The target is a bacterial DUF433 domain-containing protein, or possibly one domain of it.

Target sequence: MDWKIHIISTPDVLRGKPRIKGTRIPVSLVLGYLAAGKGADEIIEEFPDLTKEQITACLSYARELSEFEVAAI

The binder is an 83-residue, three-helix minibinder that starts as: SSSSSLSEAELEELAKLIKKVIKKKLGDFVDDYKDFIRDRKGDDDDDEDIEKKIEKFAKIMEKVEDGLSDKFIEILKDLLSSS

Predicted complex (target, then binder):
Amino acid sequence: MDWKIHIISTPDVLRGKPRIKGTRIPVSLVLGYLAAGKGADEIIEEFPDLTKEQITACLSYARELSEFEVAAI
Amino acid sequence: SSSSSLSEAELEELAKLIKKVIKKKLGDFVDDYKDFIRDRKGDDDDDEDIEKKIEKFAKIMEKVEDGLSDKFIEILKDLLSSS
């Protein structure tokens, strides 16, 4: 999954935190829902504009950053 | 070596790292949600609804446990292998 087509950060939105492109939904919100046991369908039920691909992109982004963070430890 | 997909062990390690980061940065996650809700409801006529959404999100974040959840692993497996 190439998350770069779905995830963006700009300094004027959410203080530059990564978000889903075309929305103000931060990656961290999506990851929090997933970690609490909410699946993609449950997230889309609350945020109908999101797609499963966009939610998967948040995971791909986190995986890439987590590999960097793990190597640093 | 050759590898193209996440194994069960790799999924478990990813899940552990995500939970650790969330638990360390819970305040930042709540702040991100507050910023998102305020941006969506800038001209909203029901501020009480905003407070309820913040409370709901905070309660969801309380369910983030130290250990791995079978449901979270299932979610990761479904999302990362089907798309």
């Amino acid at each position: 999954m190439d998350w770069k087509i779905h995830i963006i950060s700009t300094p004027d939105v959410l203080r530059g935190k990564p978000r889903i492109k075309g929305t103000r939904i931060p990656v961290s919100l999506v990851l929090g829902y997933l970690a609490a046991g909410k699946g993609a369908d449950e997230i889309i039920e609350e945020f109908p504009d999101l797609t499963k691909e966009q939610i998967t992109a948040c995971l791909s982004y986190a995986r890439e950053l987590s590999e960097f963070e793990v190597a640093a430890i | 070596s050759s590898s193209s997909s996440l194994s069960e062990a790799e999924l478990e390690e990813l899940a552990k790292l995500i939970k650790k980061v969330i638990k360390k940065k819970l305040g930042d996650f709540v702040d991100d949600y507050k910023d998102f809700i305020r941006d969506r409801k800038g001209d909203d006529d029901d501020d009480e609804d905003i407070e309820k959404k913040i409370e709901k999100f905070a309660k969801i974040m309380e369910k983030v446990e130290d250990g791995l959840s079978d449901k979270f692993i299932e979610i990761l497996k479904d999302l990362l292998s089907s798309s």

The site is mostly helical. Its middle is largely nonpolar, formed by target L29, G32, Y33, L34, A35, A36, F47 and L59, with charged K17, E46, K52 and R63 around it. Every structure and binding outcome here is predicted; nothing was measured. Each mutant is made from the running best and compared with it.

## Position 29

The first swap is F to V at position 29, in binder helix 1, where the ring rests against target S28. The mutant is predicted to bind far more tightly and becomes the running best. V29 still meets S28, while binder I22 gains target S28 and G32, and binder K19 hydrogen-bonds to the target A35 backbone. Binder D32 and F36 lose some contacts. The smaller side chain probably lets the helix settle differently.

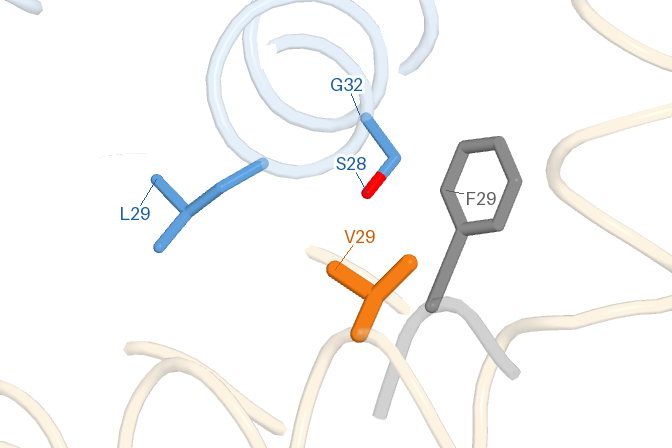
F to V at position 29, with the old side chain gray, the new one orange, and target S28, L29 and G32 blue. Each close-up shows one of several predicted models, with close polar atoms joined by dashes; some don't hold up in repeat predictions, and the text doesn't count them.

## Position 3

S to F at position 3 changes a loop residue with no lasting target contact. Predicted binding is essentially unchanged, so serine stays. The ring only grazes target R63, probably burying little surface.

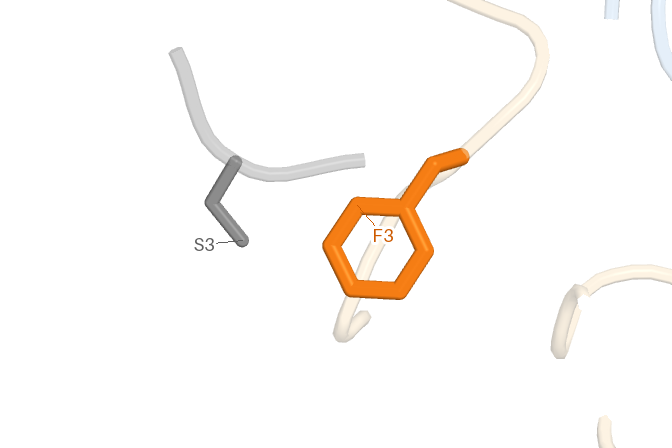
S to F at position 3, old binder overlaid on the new pose, with no target residue near enough to draw.

## Positions 5 and 17

This mutant pairs S to N at position 5, free of the target, with L to Y at position 17, which lies against target S66. The modelled interaction gets stronger, and both swaps are carried forward. N5 finds no steady partner and Y17 keeps S66, so the contacts don't explain the gain or assign it.

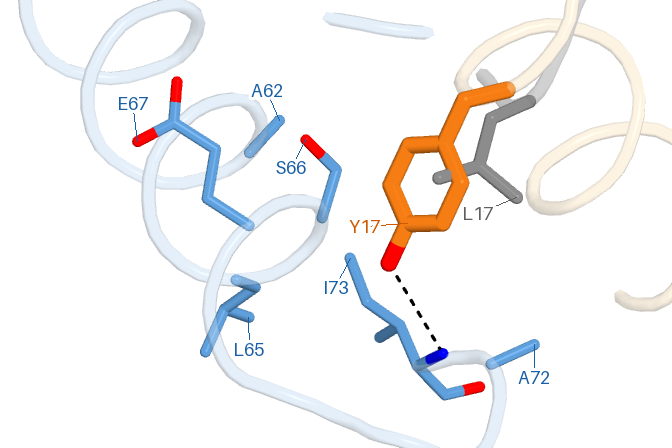
L to Y at position 17, near target A62, L65 and S66.

## Positions 57 and 63

In helix 2, F to M at position 57 accompanies K to F at position 63. F57 sits against target L29 and Y33; K63 touches target A36, near the like-charged K38. Together they are predicted to destabilize the complex greatly and are dropped. M57 adds target G32 and A36, but F63 loses steady contact. Either swap could be responsible.

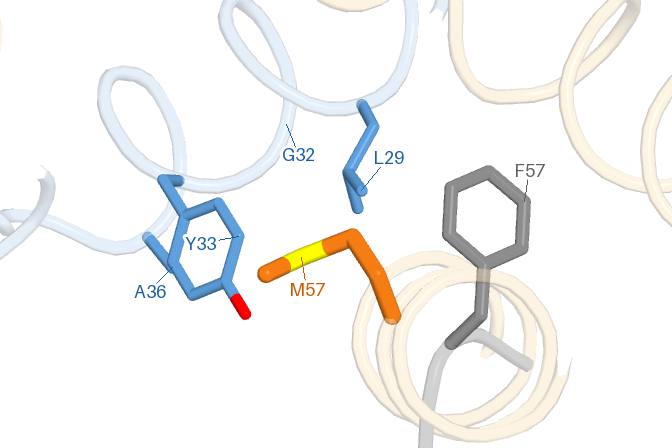
F to M at position 57, old binder overlaid on the new pose, with target L29, G32, Y33 and A36.

## Positions 15 and 28

Next come A to R at position 15, which has no regular partner, and D to S at position 28, which brushes target K17. The pair is computed to be highly unfavorable and is discarded. The binder can no longer be placed reliably, leaving no contacts to interpret.

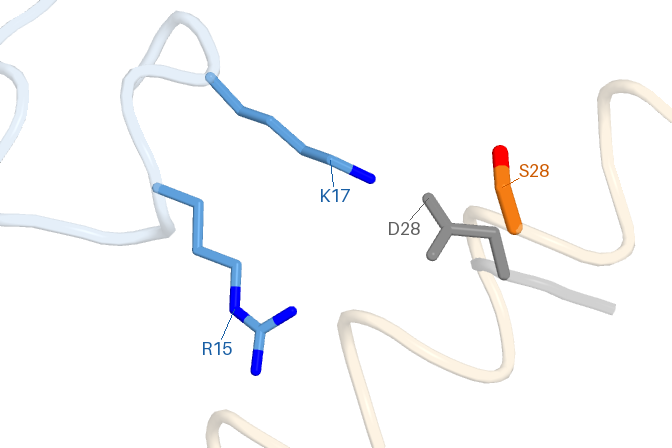
D to S at position 28, beside target R15 and K17.

## Position 17

Y to L at position 17 restores the original residue against target S66, leaving binder N5 in place. This mutant is predicted to bind more weakly, so Y17 stays and can now be credited with a benefit. Leucine also touches S66; perhaps the broader ring covers that surface better.

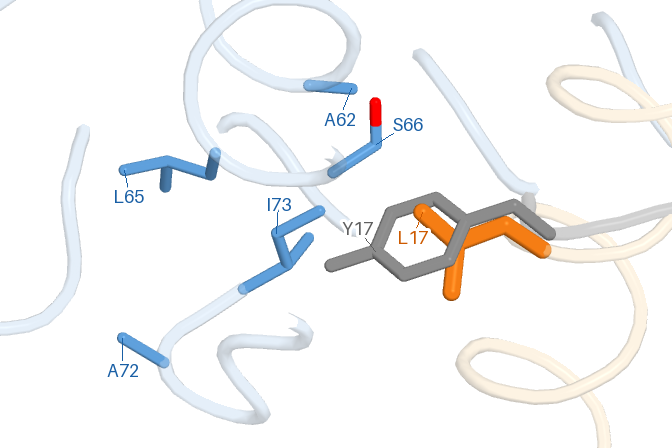
Y to L at position 17, near target A62, L65 and S66.

## Position 33

Y to M at position 33 replaces a binder ring that leans on target L29 and F47 and hydrogen-bonds to E46. The swap is predicted to diminish binding sharply and is not kept. Methionine retains both nonpolar partners but loses the E46 bond, suggesting that the hydroxyl, the rigid ring or both matter.

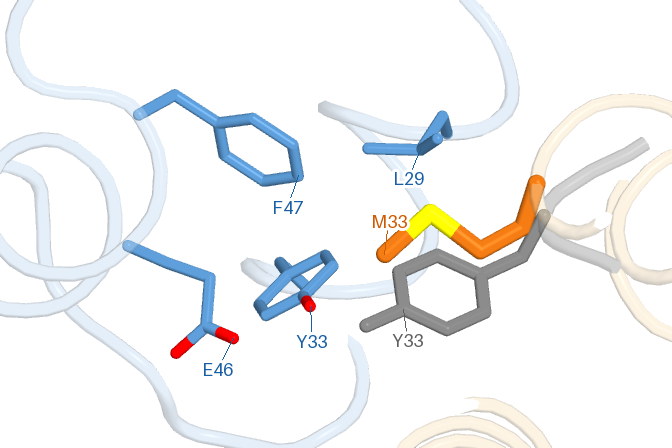
Y to M at binder position 33, with target L29, Y33, E46 and F47.

## Position 6

L to Y at position 6 alters a loop residue lying along target R63. The modelled interaction holds about level, and leucine stays. Y6 adds a hydrogen bond to R63, and binder Y17 reaches target E69. Competition with water may leave such a bond worth little.

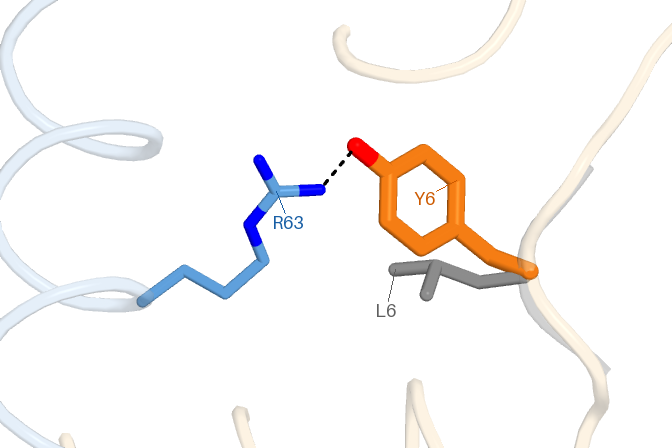
L to Y at position 6, beside target R63.

## Positions 53 and 63

K to R at position 53, which has no steady contact, joins K to E at position 63, beside target A36 and K38. Predicted affinity hardly moves, and neither is kept. R53 forms a salt bridge with target E46, while E63 keeps A36 and removes the like-charge pairing. Solvent may screen these charges.

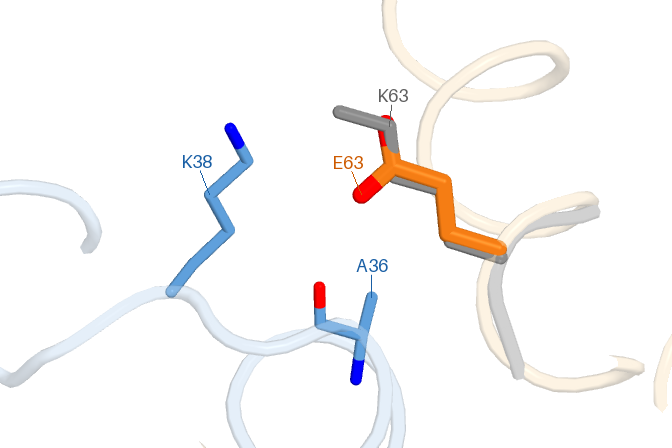
K to E at position 63, with target A36 and K38.

## Position 19

K to R at position 19 changes the residue hydrogen-bonded to the target A35 backbone. The swap is computed to be roughly neutral, so lysine remains. Arginine holds no lasting contact, which suggests that the bond is dispensable.

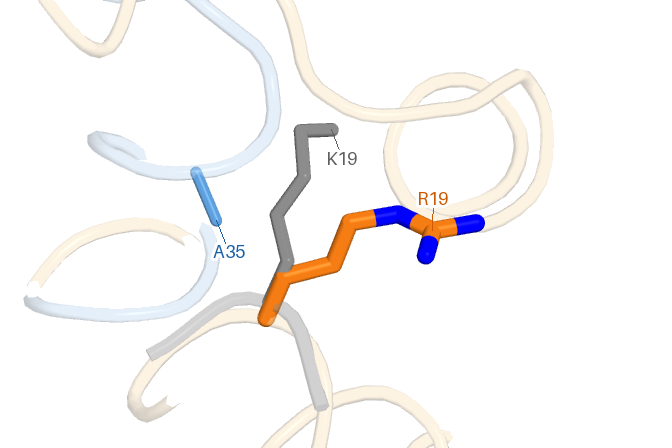
K to R at position 19, near target A35.

## Position 79

In helix 3, L to M at position 79 replaces a side chain nestled among target L34, K52 and L59. The mutant is predicted to bind about as tightly, and the running best stands. Methionine keeps L59 and trades the others for target A40, I55 and T56. The patch apparently accepts different nonpolar shapes.

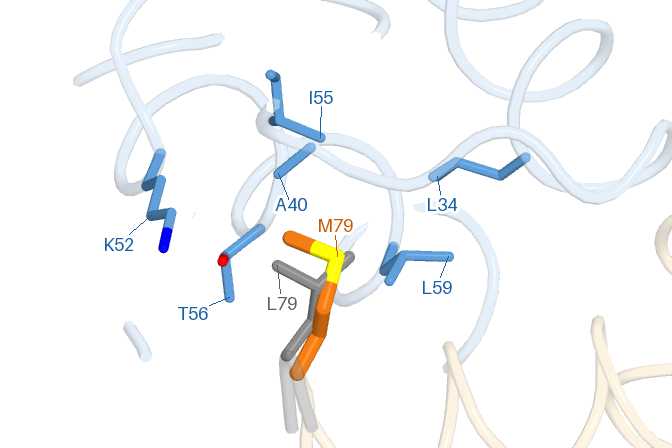
L to M at position 79, among target L34, A40, K52, I55, T56 and L59.

## Positions 17 and 79

Y to T at position 17, against target S66, comes with L to E at position 79, against target L34, K52 and L59. The modelled interaction gets much weaker, and both are dropped. T17 still meets S66, but E79 retains only L59. Losing the ring and putting charge on a nonpolar patch could each contribute.

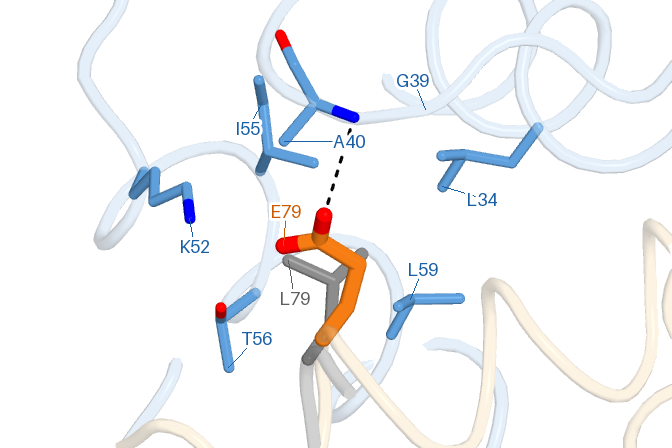
L to E at position 79, with target L34, K52 and L59.

## Positions 64 and 72

V to D at position 64 is combined with F to L at position 72. V64 covers target A35 and A36, and F72 covers target L34 and A35. The pair is predicted to diminish binding and is set aside. L72 keeps its partners while D64 disengages. Aspartate plausibly suits the alanines poorly, though the smaller L72 may also cost something.

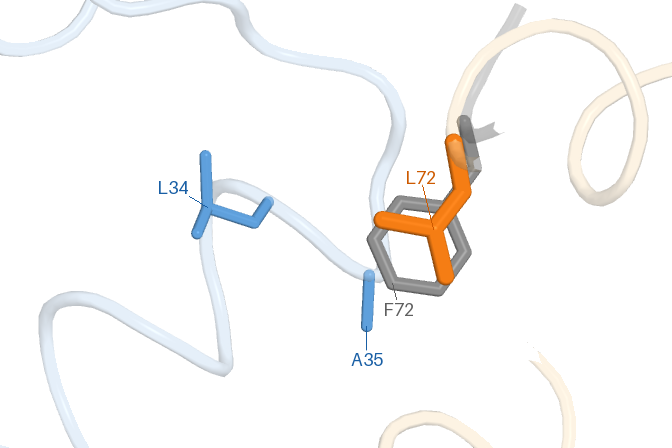
F to L at position 72, against target L34 and A35.

## Position 57

F to L at position 57 changes only the ring against target L29 and Y33. This is computed to be unfavorable, so phenylalanine stays. Leucine keeps both partners and adds target G32, so lost partners aren't the explanation. A flat aromatic face probably fits target Y33 better.

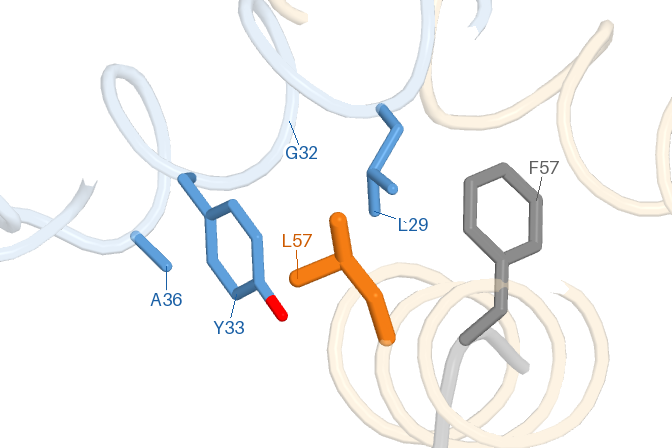
F to L at position 57, old binder overlaid on the new pose, with target L29, G32 and Y33.

## Position 76

L to M at position 76 changes a contact with target L59. Predicted stability of the complex stays much the same, and leucine is retained. Methionine meets the same residue, presumably supplying similar nonpolar surface.

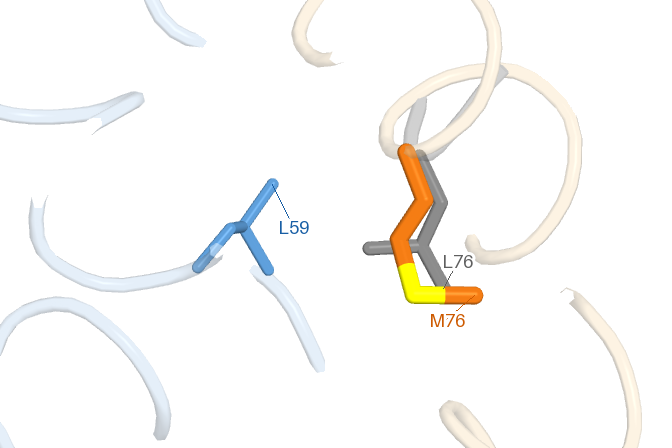
L to M at position 76, beside target L59.

## Positions 28 and 57

D to V at position 28, which skims target K17, accompanies F to P at position 57, against target L29 and Y33. The mutant is predicted to bind far more weakly and is discarded. V28 still skims K17, P57 keeps only target Y33, and binder Y33 loses its bond to target E46. Proline probably disturbs helix 2, although its effect isn't isolated.

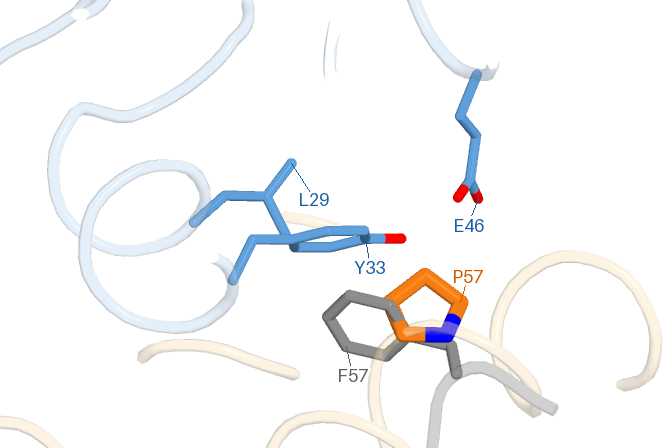
F to P at position 57, with target L29, Y33 and E46.

## Position 79 alone

L to E at position 79 is now made by itself, replacing the leucine against target L34, K52 and L59. It is predicted to destabilize the complex severely and is rejected. No dependable binding arrangement emerges, so contacts cannot be read. Since methionine is tolerated, the likely cost is burying a charge.

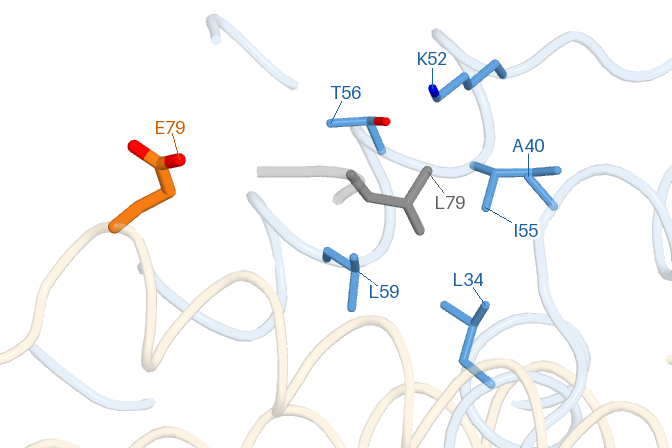
L to E at position 79, mutant overlaid on the earlier pose, with target L34, K52 and L59.

## Positions 60 and 76

I to Y at position 60, in helix 2, is paired with L to F at position 76, in helix 3. I60 rests against target K38, and L76 against target L59. The modelled interaction gets far weaker, and neither swap is kept. Both rings retain the old partners, with Y60 adding target Y33 and F76 adding target L34, while binder K19 loses its bond to the target A35 backbone. The extra bulk may keep the helices from seating well, but either swap could be the cause.

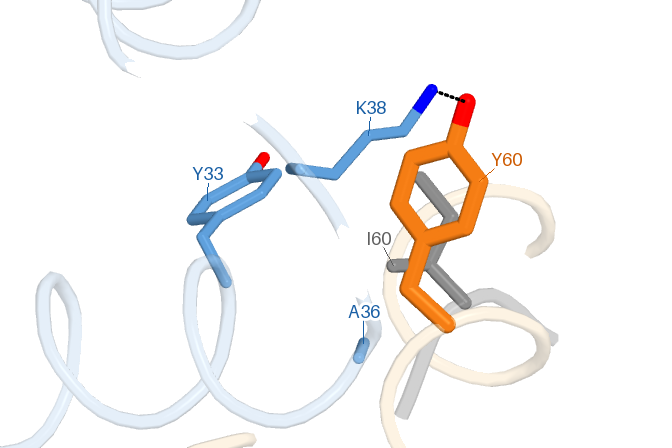
I to Y at position 60, with target Y33, A36 and K38.

## What the target wants

The overall best carries F to V at position 29, S to N at position 5 and L to Y at position 17. It is predicted to bind far more tightly than the start, with a confidently modelled interface.

Final sequence: SSSSNLSEAELEELAKYIKKVIKKKLGDVVDDYKDFIRDRKGDDDDDEDIEKKIEKFAKIMEKVEDGLSDKFIEILKDLLSSS

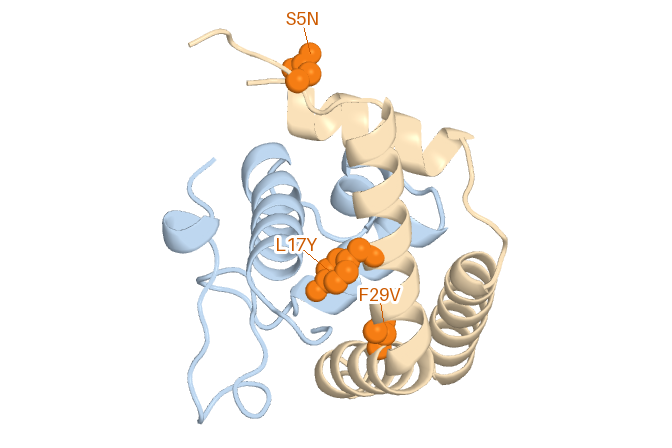
The final complex, with the target pale blue, the binder pale orange and side chains that differ from the start as orange spheres.

The predictions favor a nonpolar binding face with well-placed aromatic rings. On helix 1, they prefer compact valine to phenylalanine at position 29, tyrosine to leucine at 17, and tyrosine at 33, where it meets target L29, F47 and E46. On helix 2, they favor phenylalanine at 57 against target L29 and Y33. On helix 3, leucine or methionine serves at 76 and 79, over target L59. Binder I60, V64 and F72 look worth keeping, though each is changed only in a pair.

The predictions argue against glutamate at 79, against removing the rings at 17, 33 or 57, and against adding rings at 60 and 76 together. Less certainly, they disfavor aspartate at 64 and proline within helix 2. Extra polar contacts from binder positions 6 and 53 bring no evident predicted gain.